User: The target is a DUF4279 domain-containing protein from Gammaproteobacteria: MPDYKFCVSLNISHPNMEVEMITEQLSIQPTSLHNVGDLRVTKHGRILSGTYEDMRWSLDLCHGDRLDAEFVLFEDFISSKNAELEKHKSFFEKIRSSGGTVEYFVGWFSVGSINMNIYLEPPLLKSAADLGITIVLCAYPED

The starting design is a 64-residue minibinder: MRKRIRIILPPSPDSPKAVYADVNYDDDGDATVTITVIDSKGNRKTKTFKISADDEDVDLRISI

Folding the sequences together gives this model.
Amino acid sequence: MPDYKFCVSLNISHPNMEVEMITEQLSIQPTSLHNVGDLRVTKHGRILSGTYEDMRWSLDLCHGDRLDAEFVLFEDFISSKNAELEKHKSFFEKIRSSGGTVEYFVGWFSVGSINMNIYLEPPLLKSAADLGITIVLCAYPED
Amino acid sequence: MRKRIRIILPPSPDSPKAVYADVNYDDDGDATVTITVIDSKGNRKTKTFKISADDEDVDLRISI
């Protein structure tokens, strides 16, 4: 029985492409974004040194929630998203072939444990690989 | 945000049969990350990474 929570974002990064092109191709408004050359700004408005070298288009697939893996199986969640994104496979290939990346960024949160584990099975791994999507598991220790 | 450990699994033309990822923190906050990959031929490979609590955010790129 998994005892973690997760959230997933679809993240697209590219050195040259404009974020508006991503929004138009996917017909989905992102949750957050920045363009190449934008000032680097924290959530609190503080300006960091330099500018962004890549654009970033990010969509929170969990709508601001952390999902409990006991009740929403991670593989079922990803399988559903892969099915929705299948029609965009060739666009993702265009992004990657021109220097960009497409990834599922997975926030992976412990629930009261210092030991976190996750098991990825063939259907999930194959369908993500077929779409050319990198899986990033970002482990967050329990607070 | 706490110190992040990112396990990066790029897409592979020979999709593996399984990936198991384990992260264990000790009392000092040091982490032991164990990644087990069962490749498309059924061969099992395990890698272990030791991450100091003093290290910055860490990216572990796993060839699968």
């Amino acid at each position: 029985m998994p005892d973690y929570k997760f959230c997933v974002s679809l993240n697209i990064s590219h050195p040259n492409m404009e974020v508006e092109m991503i929004t138009e191709q996917l017909s989905i408004q992102p949750t957050s974004l920045h363009n190449v050359g934008d000032l680097r700004v924290t959530k609190h408005g503080r300006i960091l040194s330099g500018t962004y070298e890549d654009m970033r288009w990010s969509l929170d697939l969990c709508h601001g929630d952390r999902l409990d893996a006991e009740f929403v199986l991670f593989e079922d969640f990803i399988s559903s998203k892969n099915a929705e994104l299948e029609k965009h496979k060739s666009f993702f290939e265009k992004i990657r072939s021109s220097g960009g990346t497409v990834e599922y960024f997975v926030g992976w949160f412990s629930v009261g444990s210092i030991n976190m584990n996750i098991y990825l099975e063939p259907p999930l791994l194959k369908s993500a690989a077929d779409l050319g999507i990198t899986i990033v598991l970002c482990a967050y220790p329990e607070d | 945000m706490r110190k992040r450990i990112r396990i990066i699994l790029p897409p592979s033309p020979d999709s593996p049969k399984a990936v198991y990822a384990d992260v264990n923190y000790d009392d000092d906050g040091d982490a032991t990350v164990t990644i087990t990959v069962i490749d498309s031929k059924g061969n099992r490979k395990t890698k272990t990474f030791k991450i100091s609590a003093d290290d910055e955010d860490v990216d572990l790129r796993i060839s699968i």

Where does it sit?

Reply: Its first strand pairs with target residues Ile135 to Ala139, and its second with target residues Ile114 to Leu120. Binder Ala21 and Val23 rest against target Trp108. All structures and binding effects here are computed estimates, untested by experiment.

User: What does the binder replacement Pro16Trp do?

Reply: Predicted binding is reduced. This loop proline only grazes target Leu125, and tryptophan does no more. Contacts shift elsewhere, with binder Arg2 losing target Pro141 and Glu142, but no clear cause emerges.

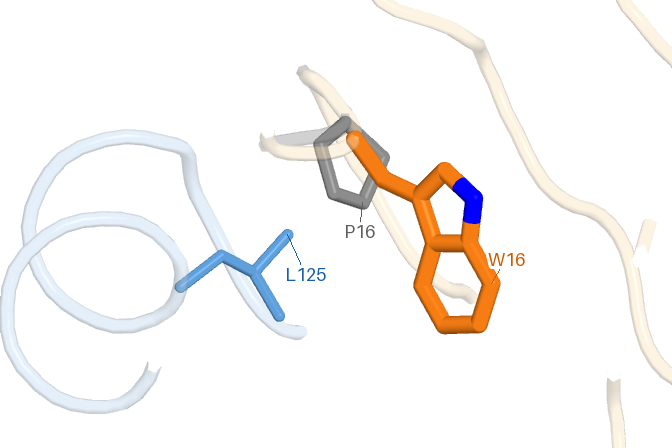
Pro16Trp beside target Leu125, with the old side chain gray, the new one orange and the target blue. Only one of the repeated predictions is pictured each time, with dashes for its possible hydrogen bonds; the text counts only contacts that most of the models share.

User: What about Val23Met?

Reply: Computed binding goes down sharply. Valine in the second strand touches target Trp108 and pairs its backbone with target Met116, whereas the methionine design has no reliable placement. A short, branched side chain may fit here better than a long, flexible one.

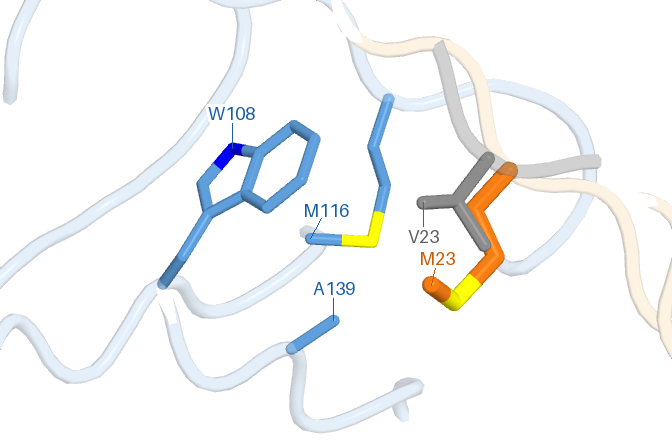
Val23Met with target Trp108, Met116 and Ala139.

User: And Tyr20Ala, Ala21Trp and Tyr25Glu together?

Reply: The predicted effect is strongly negative. Originally, Tyr20 lies against target Asn117 and Tyr119, Ala21 against target Trp108, and Tyr25 against target Pro141. The new complex is uncertain. Lost aromatic surface or crowding at position 21 could each contribute.

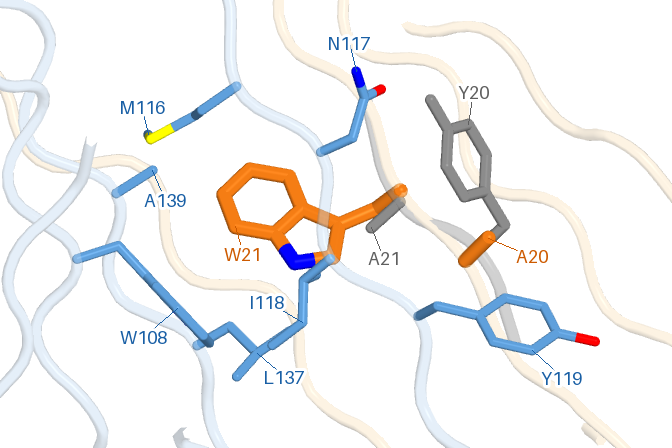
Ala21Trp and Tyr20Ala with target Trp108, Asn117, Ile118 and Tyr119.

User: How do Arg2Met, Ile8Ser and Ala21Asp fare?

Reply: Predicted binding is greatly reduced, and no dependable complex forms in the model. The original side chains meet target Pro141, Val136 and Trp108, respectively. Burying aspartate's charge beside the tryptophan is plausibly costly, but this design cannot separate the three replacements.

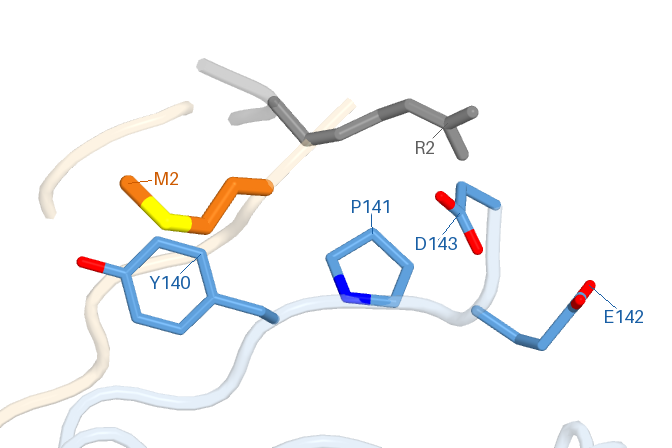
Arg2Met overlaid on the earlier design's pose, with target Tyr140 to Asp143.

User: What happens with Ile7Glu alone?

Reply: Computed binding falls steeply. Ile7, in the first strand, pairs its backbone with target Leu137, while the glutamate design cannot be placed with confidence. Glutamate has the same backbone groups, so its charge or weaker preference for strands is the likelier problem.

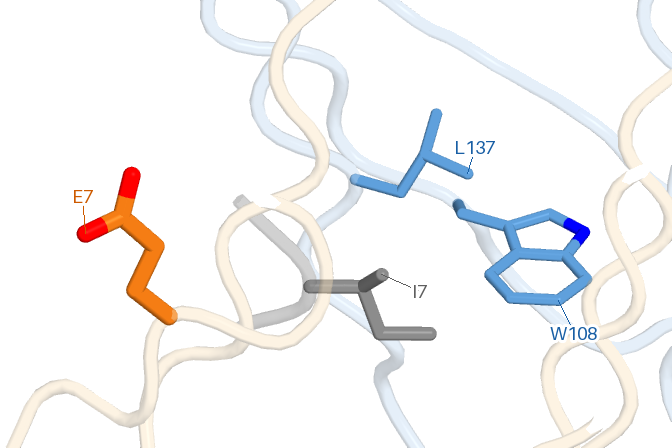
Ile7Glu overlaid on the earlier design's pose, with target Trp108 and Leu137.

User: And Ala21Ile?

Reply: Predicted binding is improved, so this replaces the starting sequence as the best design so far. Isoleucine keeps alanine's contact with target Trp108 and backbone bond to target Ile118, and now also rests against that isoleucine. It probably fills hydrophobic space that a methyl group leaves empty. Nearby, binder Asp22 gains a hydrogen bond to target Asn115, and binder Val23 settles against target Met116.

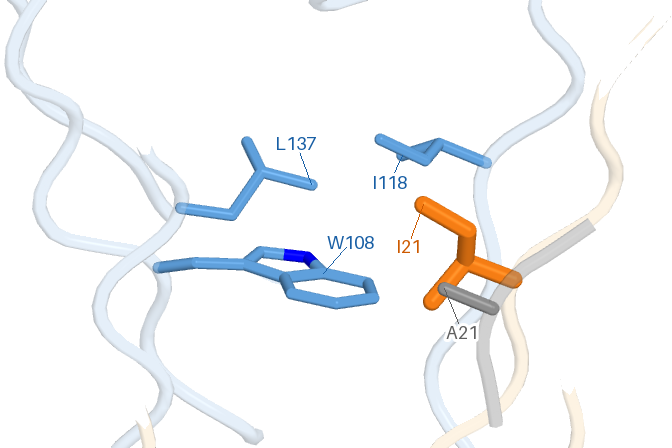
Ala21Ile with target Trp108, Ile118 and Leu137.

User: From there, what do Lys17Tyr, Ile21Ala and Ile38Val do?

Reply: Computed binding goes down a long way. The new loop tyrosine reaches target Pro122, but alanine gives up side-chain contact with target Ile118, and valine loses a faint touch on target Tyr119. Undoing Ile21 probably matters, though the other replacements may add to the loss.

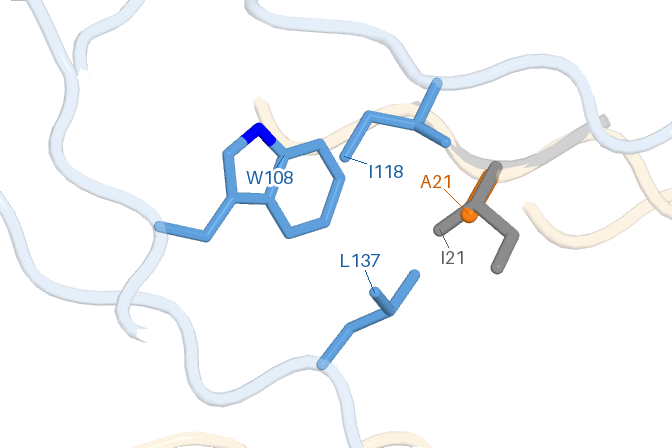
Ile21Ala with target Trp108, Ile118 and Leu137.

User: What about Ile64Val?

Reply: Predicted binding is essentially unchanged. The binder's last residue only brushes target Leu125, and the shorter valine makes no lasting contact, suggesting that this touch contributes little. Ile64 stays.

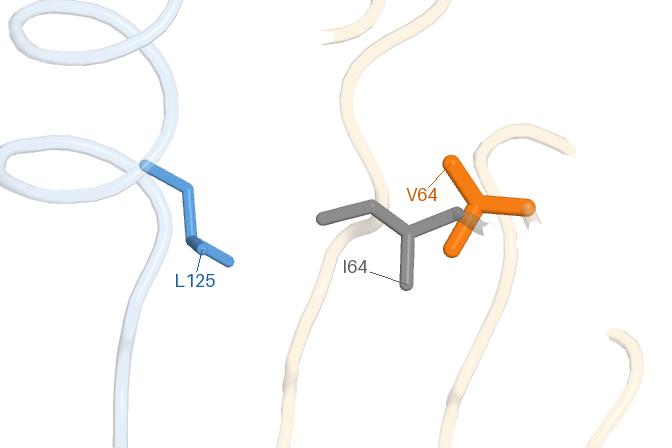
Ile64Val with target Leu125.

User: How does a design with Arg2Trp, Leu9Asn and Ala18Val fare?

Reply: The predicted effect is strongly negative, leaving the binder's position unresolved. Beforehand, Arg2 meets target Tyr140 and Pro141, Leu9 nestles against target Leu120 and Ile135, and Ala18 touches target Tyr119 and Pro122. Polar asparagine seems poorly suited to leucine's oily surroundings, though its effect is not isolated.

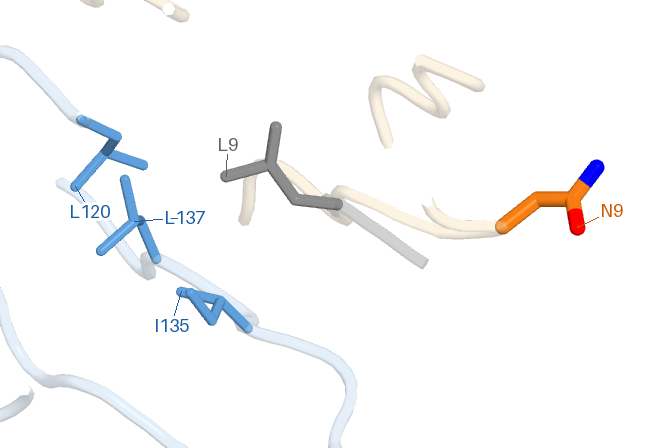
Leu9Asn overlaid on the earlier design's pose, with target Leu120, Ile135 and Leu137.

User: And Ile5Met, Arg6Gln and Leu9Arg?

Reply: Predicted binding drops greatly, with no trustworthy arrangement of the complex. All three lie in the first strand, where Ile5 pairs with target Ala139 and Arg6 lies across target Val136 and Cys138. Charge at hydrophobic position 9 is a plausible culprit, but either companion could share the blame.

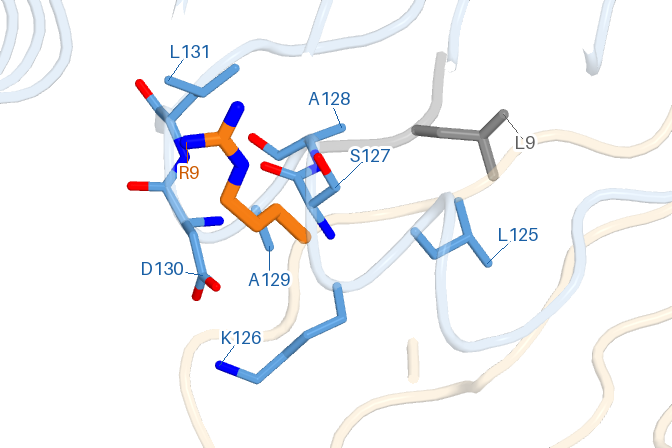
Leu9Arg overlaid on the earlier design's pose, with target Leu125 to Leu131.

User: What follows from Lys3Asn, Val23Ser and Ile38Met?

Reply: Computed binding goes down markedly, and the new contacts cannot be read reliably. Binder Lys3 and Ile38 only skim the target, whereas Val23 sits against target Trp108 and Met116. That makes the small, polar serine the leading suspect, although only by inference.

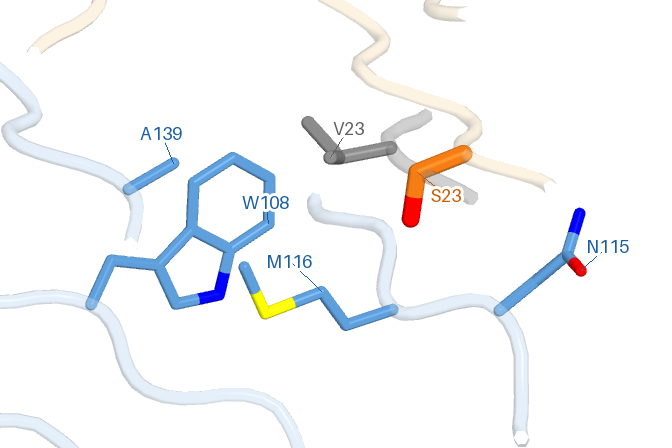
Val23Ser overlaid on the earlier design's pose, with target Trp108, Asn115, Met116 and Ala139.

User: What about Met1Ser, Tyr25Phe and Val37Ile?

Reply: Computed binding goes up, and all three join Ile21 in the best design so far. Tyr25 lies against target Tyr140 and Pro141 and hydrogen-bonds to the backbone of target Ala139 and Tyr140. Phenylalanine loses those bonds but contacts all three residues, so a purely nonpolar ring may suit this spot. Binder Asn24 also gains a hydrogen bond to target Asn115. Binder positions 1 and 37 have no persistent target contact before or after, yet could contribute indirectly.

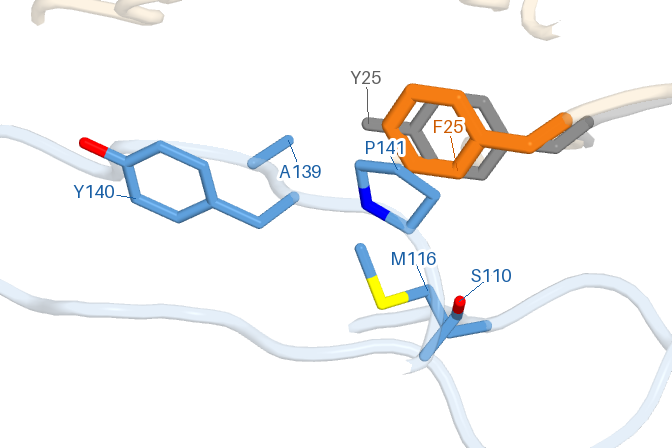
Tyr25Phe with target Ser110, Met116, Ala139, Tyr140 and Pro141.

User: What does Pro16Gly do?

Reply: The predicted effect is positive, making this the best design so far. Proline at this stage leans on target Pro122, which glycine hardly reaches, and binder Val19 and Ile64 lose contact with target Leu125. These contacts do not explain the gain. Glycine's flexibility may let the loop relax in a way that neither proline nor tryptophan allows.

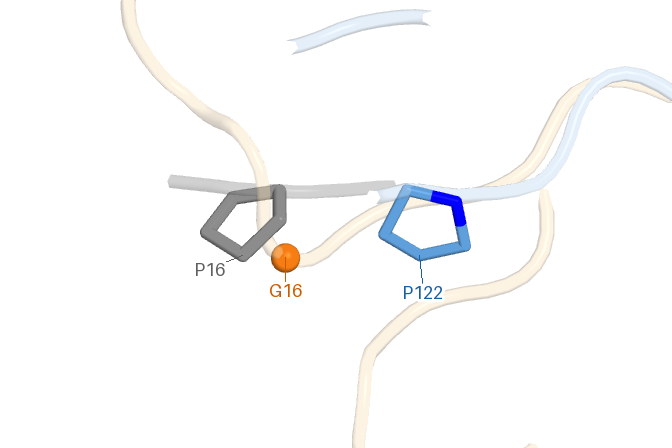
Pro16Gly with target Pro122.

User: And Arg6Met, Val23Trp and Ile38Leu?

Reply: Predicted binding is much reduced. Methionine trades target Val136 for Phe105, and leucine loses the light touch on target Tyr119. Tryptophan keeps valine's partners and adds target Pro141, but binder Tyr20 shifts from target Asn117 to Glu121. The bulky ring may disturb the second strand despite its added contact, though the three effects are entangled.

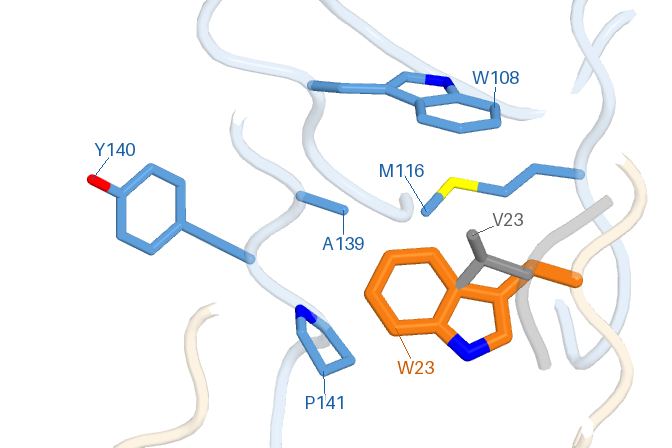
Val23Trp with target Trp108, Met116, Ala139 and Pro141.

User: How does Phe25Glu fare?

Reply: Computed binding goes down sharply. The ring's contacts with target Ala139, Tyr140 and Pro141 disappear, and glutamate makes only a backbone bond with target Ile114. Hydrogen bonds from binder Tyr20 and Asn24 to target Asn117 and Asn115 also vanish. This patch appears to need a broad hydrophobic surface that a carboxylate cannot supply.

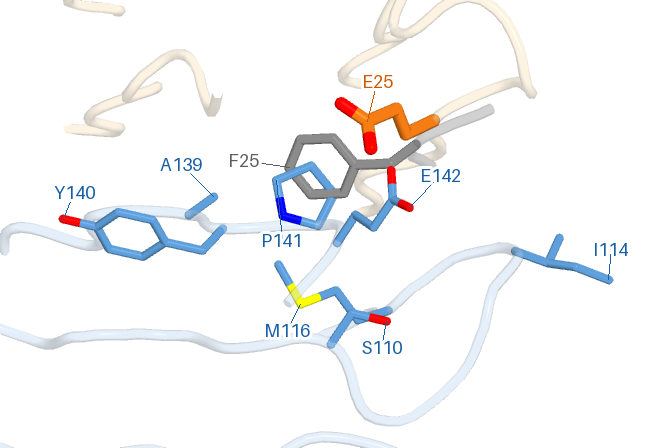
Phe25Glu with target Ile114, Ala139, Tyr140 and Pro141.

User: What about Arg4Val, Ile5Tyr and Ile38Phe?

Reply: The predicted effect is negative. Valine keeps target Cys138 and adds Tyr140, tyrosine retains the backbone bond to target Ala139, and phenylalanine meets target Tyr119 more fully. However, binder Arg6 loses target Val136, and binder Asn24 loses its hydrogen bond to target Asn115. Those losses may outweigh the gains, but no single replacement can be blamed.

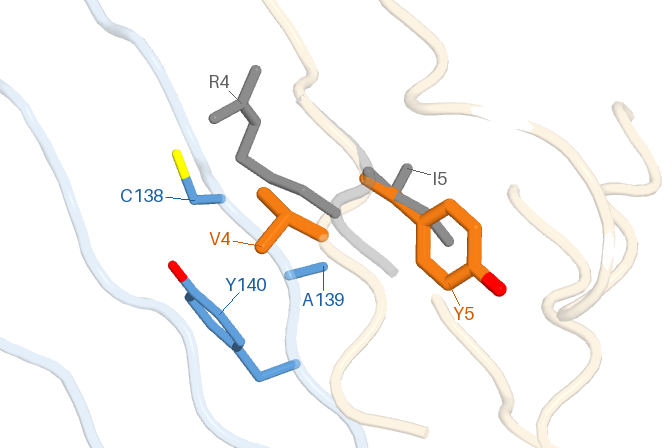
Ile5Tyr and Arg4Val with target Cys138, Ala139 and Tyr140.

User: And Ile7Lys?

Reply: Predicted binding is greatly reduced. Lysine preserves the backbone bond to target Leu137 and even lies against that residue, but binder Leu9 loses its side-chain contact with target Ile135. Since glutamate also fares badly here, the likely problem is charge of either sign in hydrophobic surroundings.

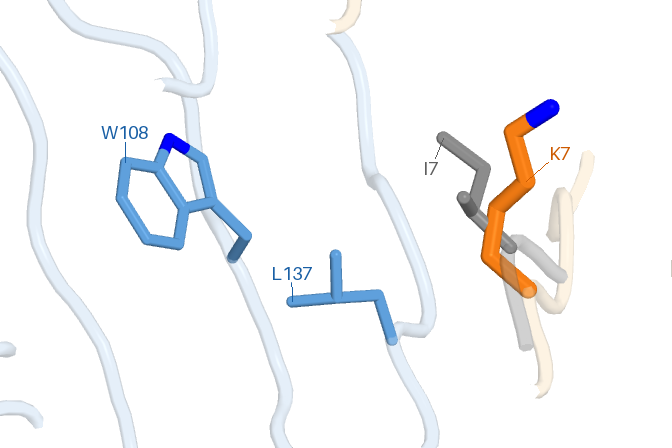
Ile7Lys with target Trp108 and Leu137.

User: Which design is best overall?

Reply: It carries Met1Ser, Pro16Gly, Ala21Ile, Tyr25Phe and Val37Ile: SRKRIRIILPPSPDSGKAVYIDVNFDDDGDATVTITIIDSKGNRKTKTFKISADDEDVDLRISI

Its predicted binding is far better than the starting design's, and its interface is modeled with confidence.

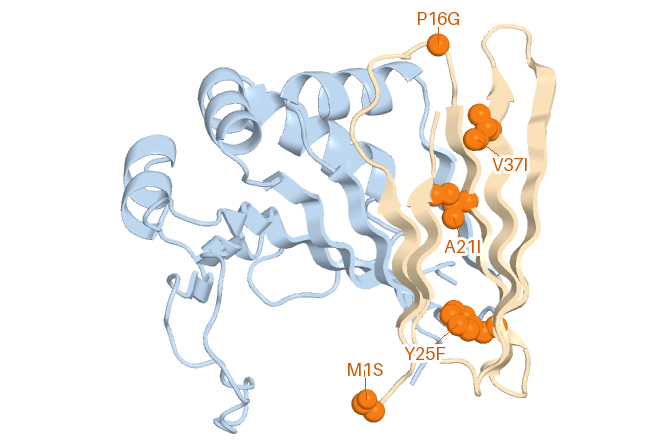
The final complex, with the target pale blue, the binder pale orange and side chains that differ from the start as orange spheres.

User: What does this target want from a binder?

Reply: The predictions favor two strands held by backbone hydrogen bonds: binder positions 5, 7 and 9 pair with target Ala139, Leu137 and Ile135, and positions 19, 21 and 23 with target Leu120, Ile118 and Met116.

Along them, they favor hydrophobic side chains of fitting size. That means isoleucine at 21 and compact valine at 23 against target Trp108, isoleucine at 7, and an aromatic ring at 25 beside target Tyr140 and Pro141. Leucine at 9 also seems suitable, though its evidence comes from combined replacements. Binder Tyr20, Asp22 and Asn24 add hydrogen bonds to target Asn117 and Asn115, and glycine is preferred at loop position 16.

Single replacements argue against charge at 7, glutamate at 25, methionine at 23 and tryptophan at 16. Less directly, the predictions also discourage polar or charged side chains at 9, 21 and 23, and tryptophan at 21 or 23.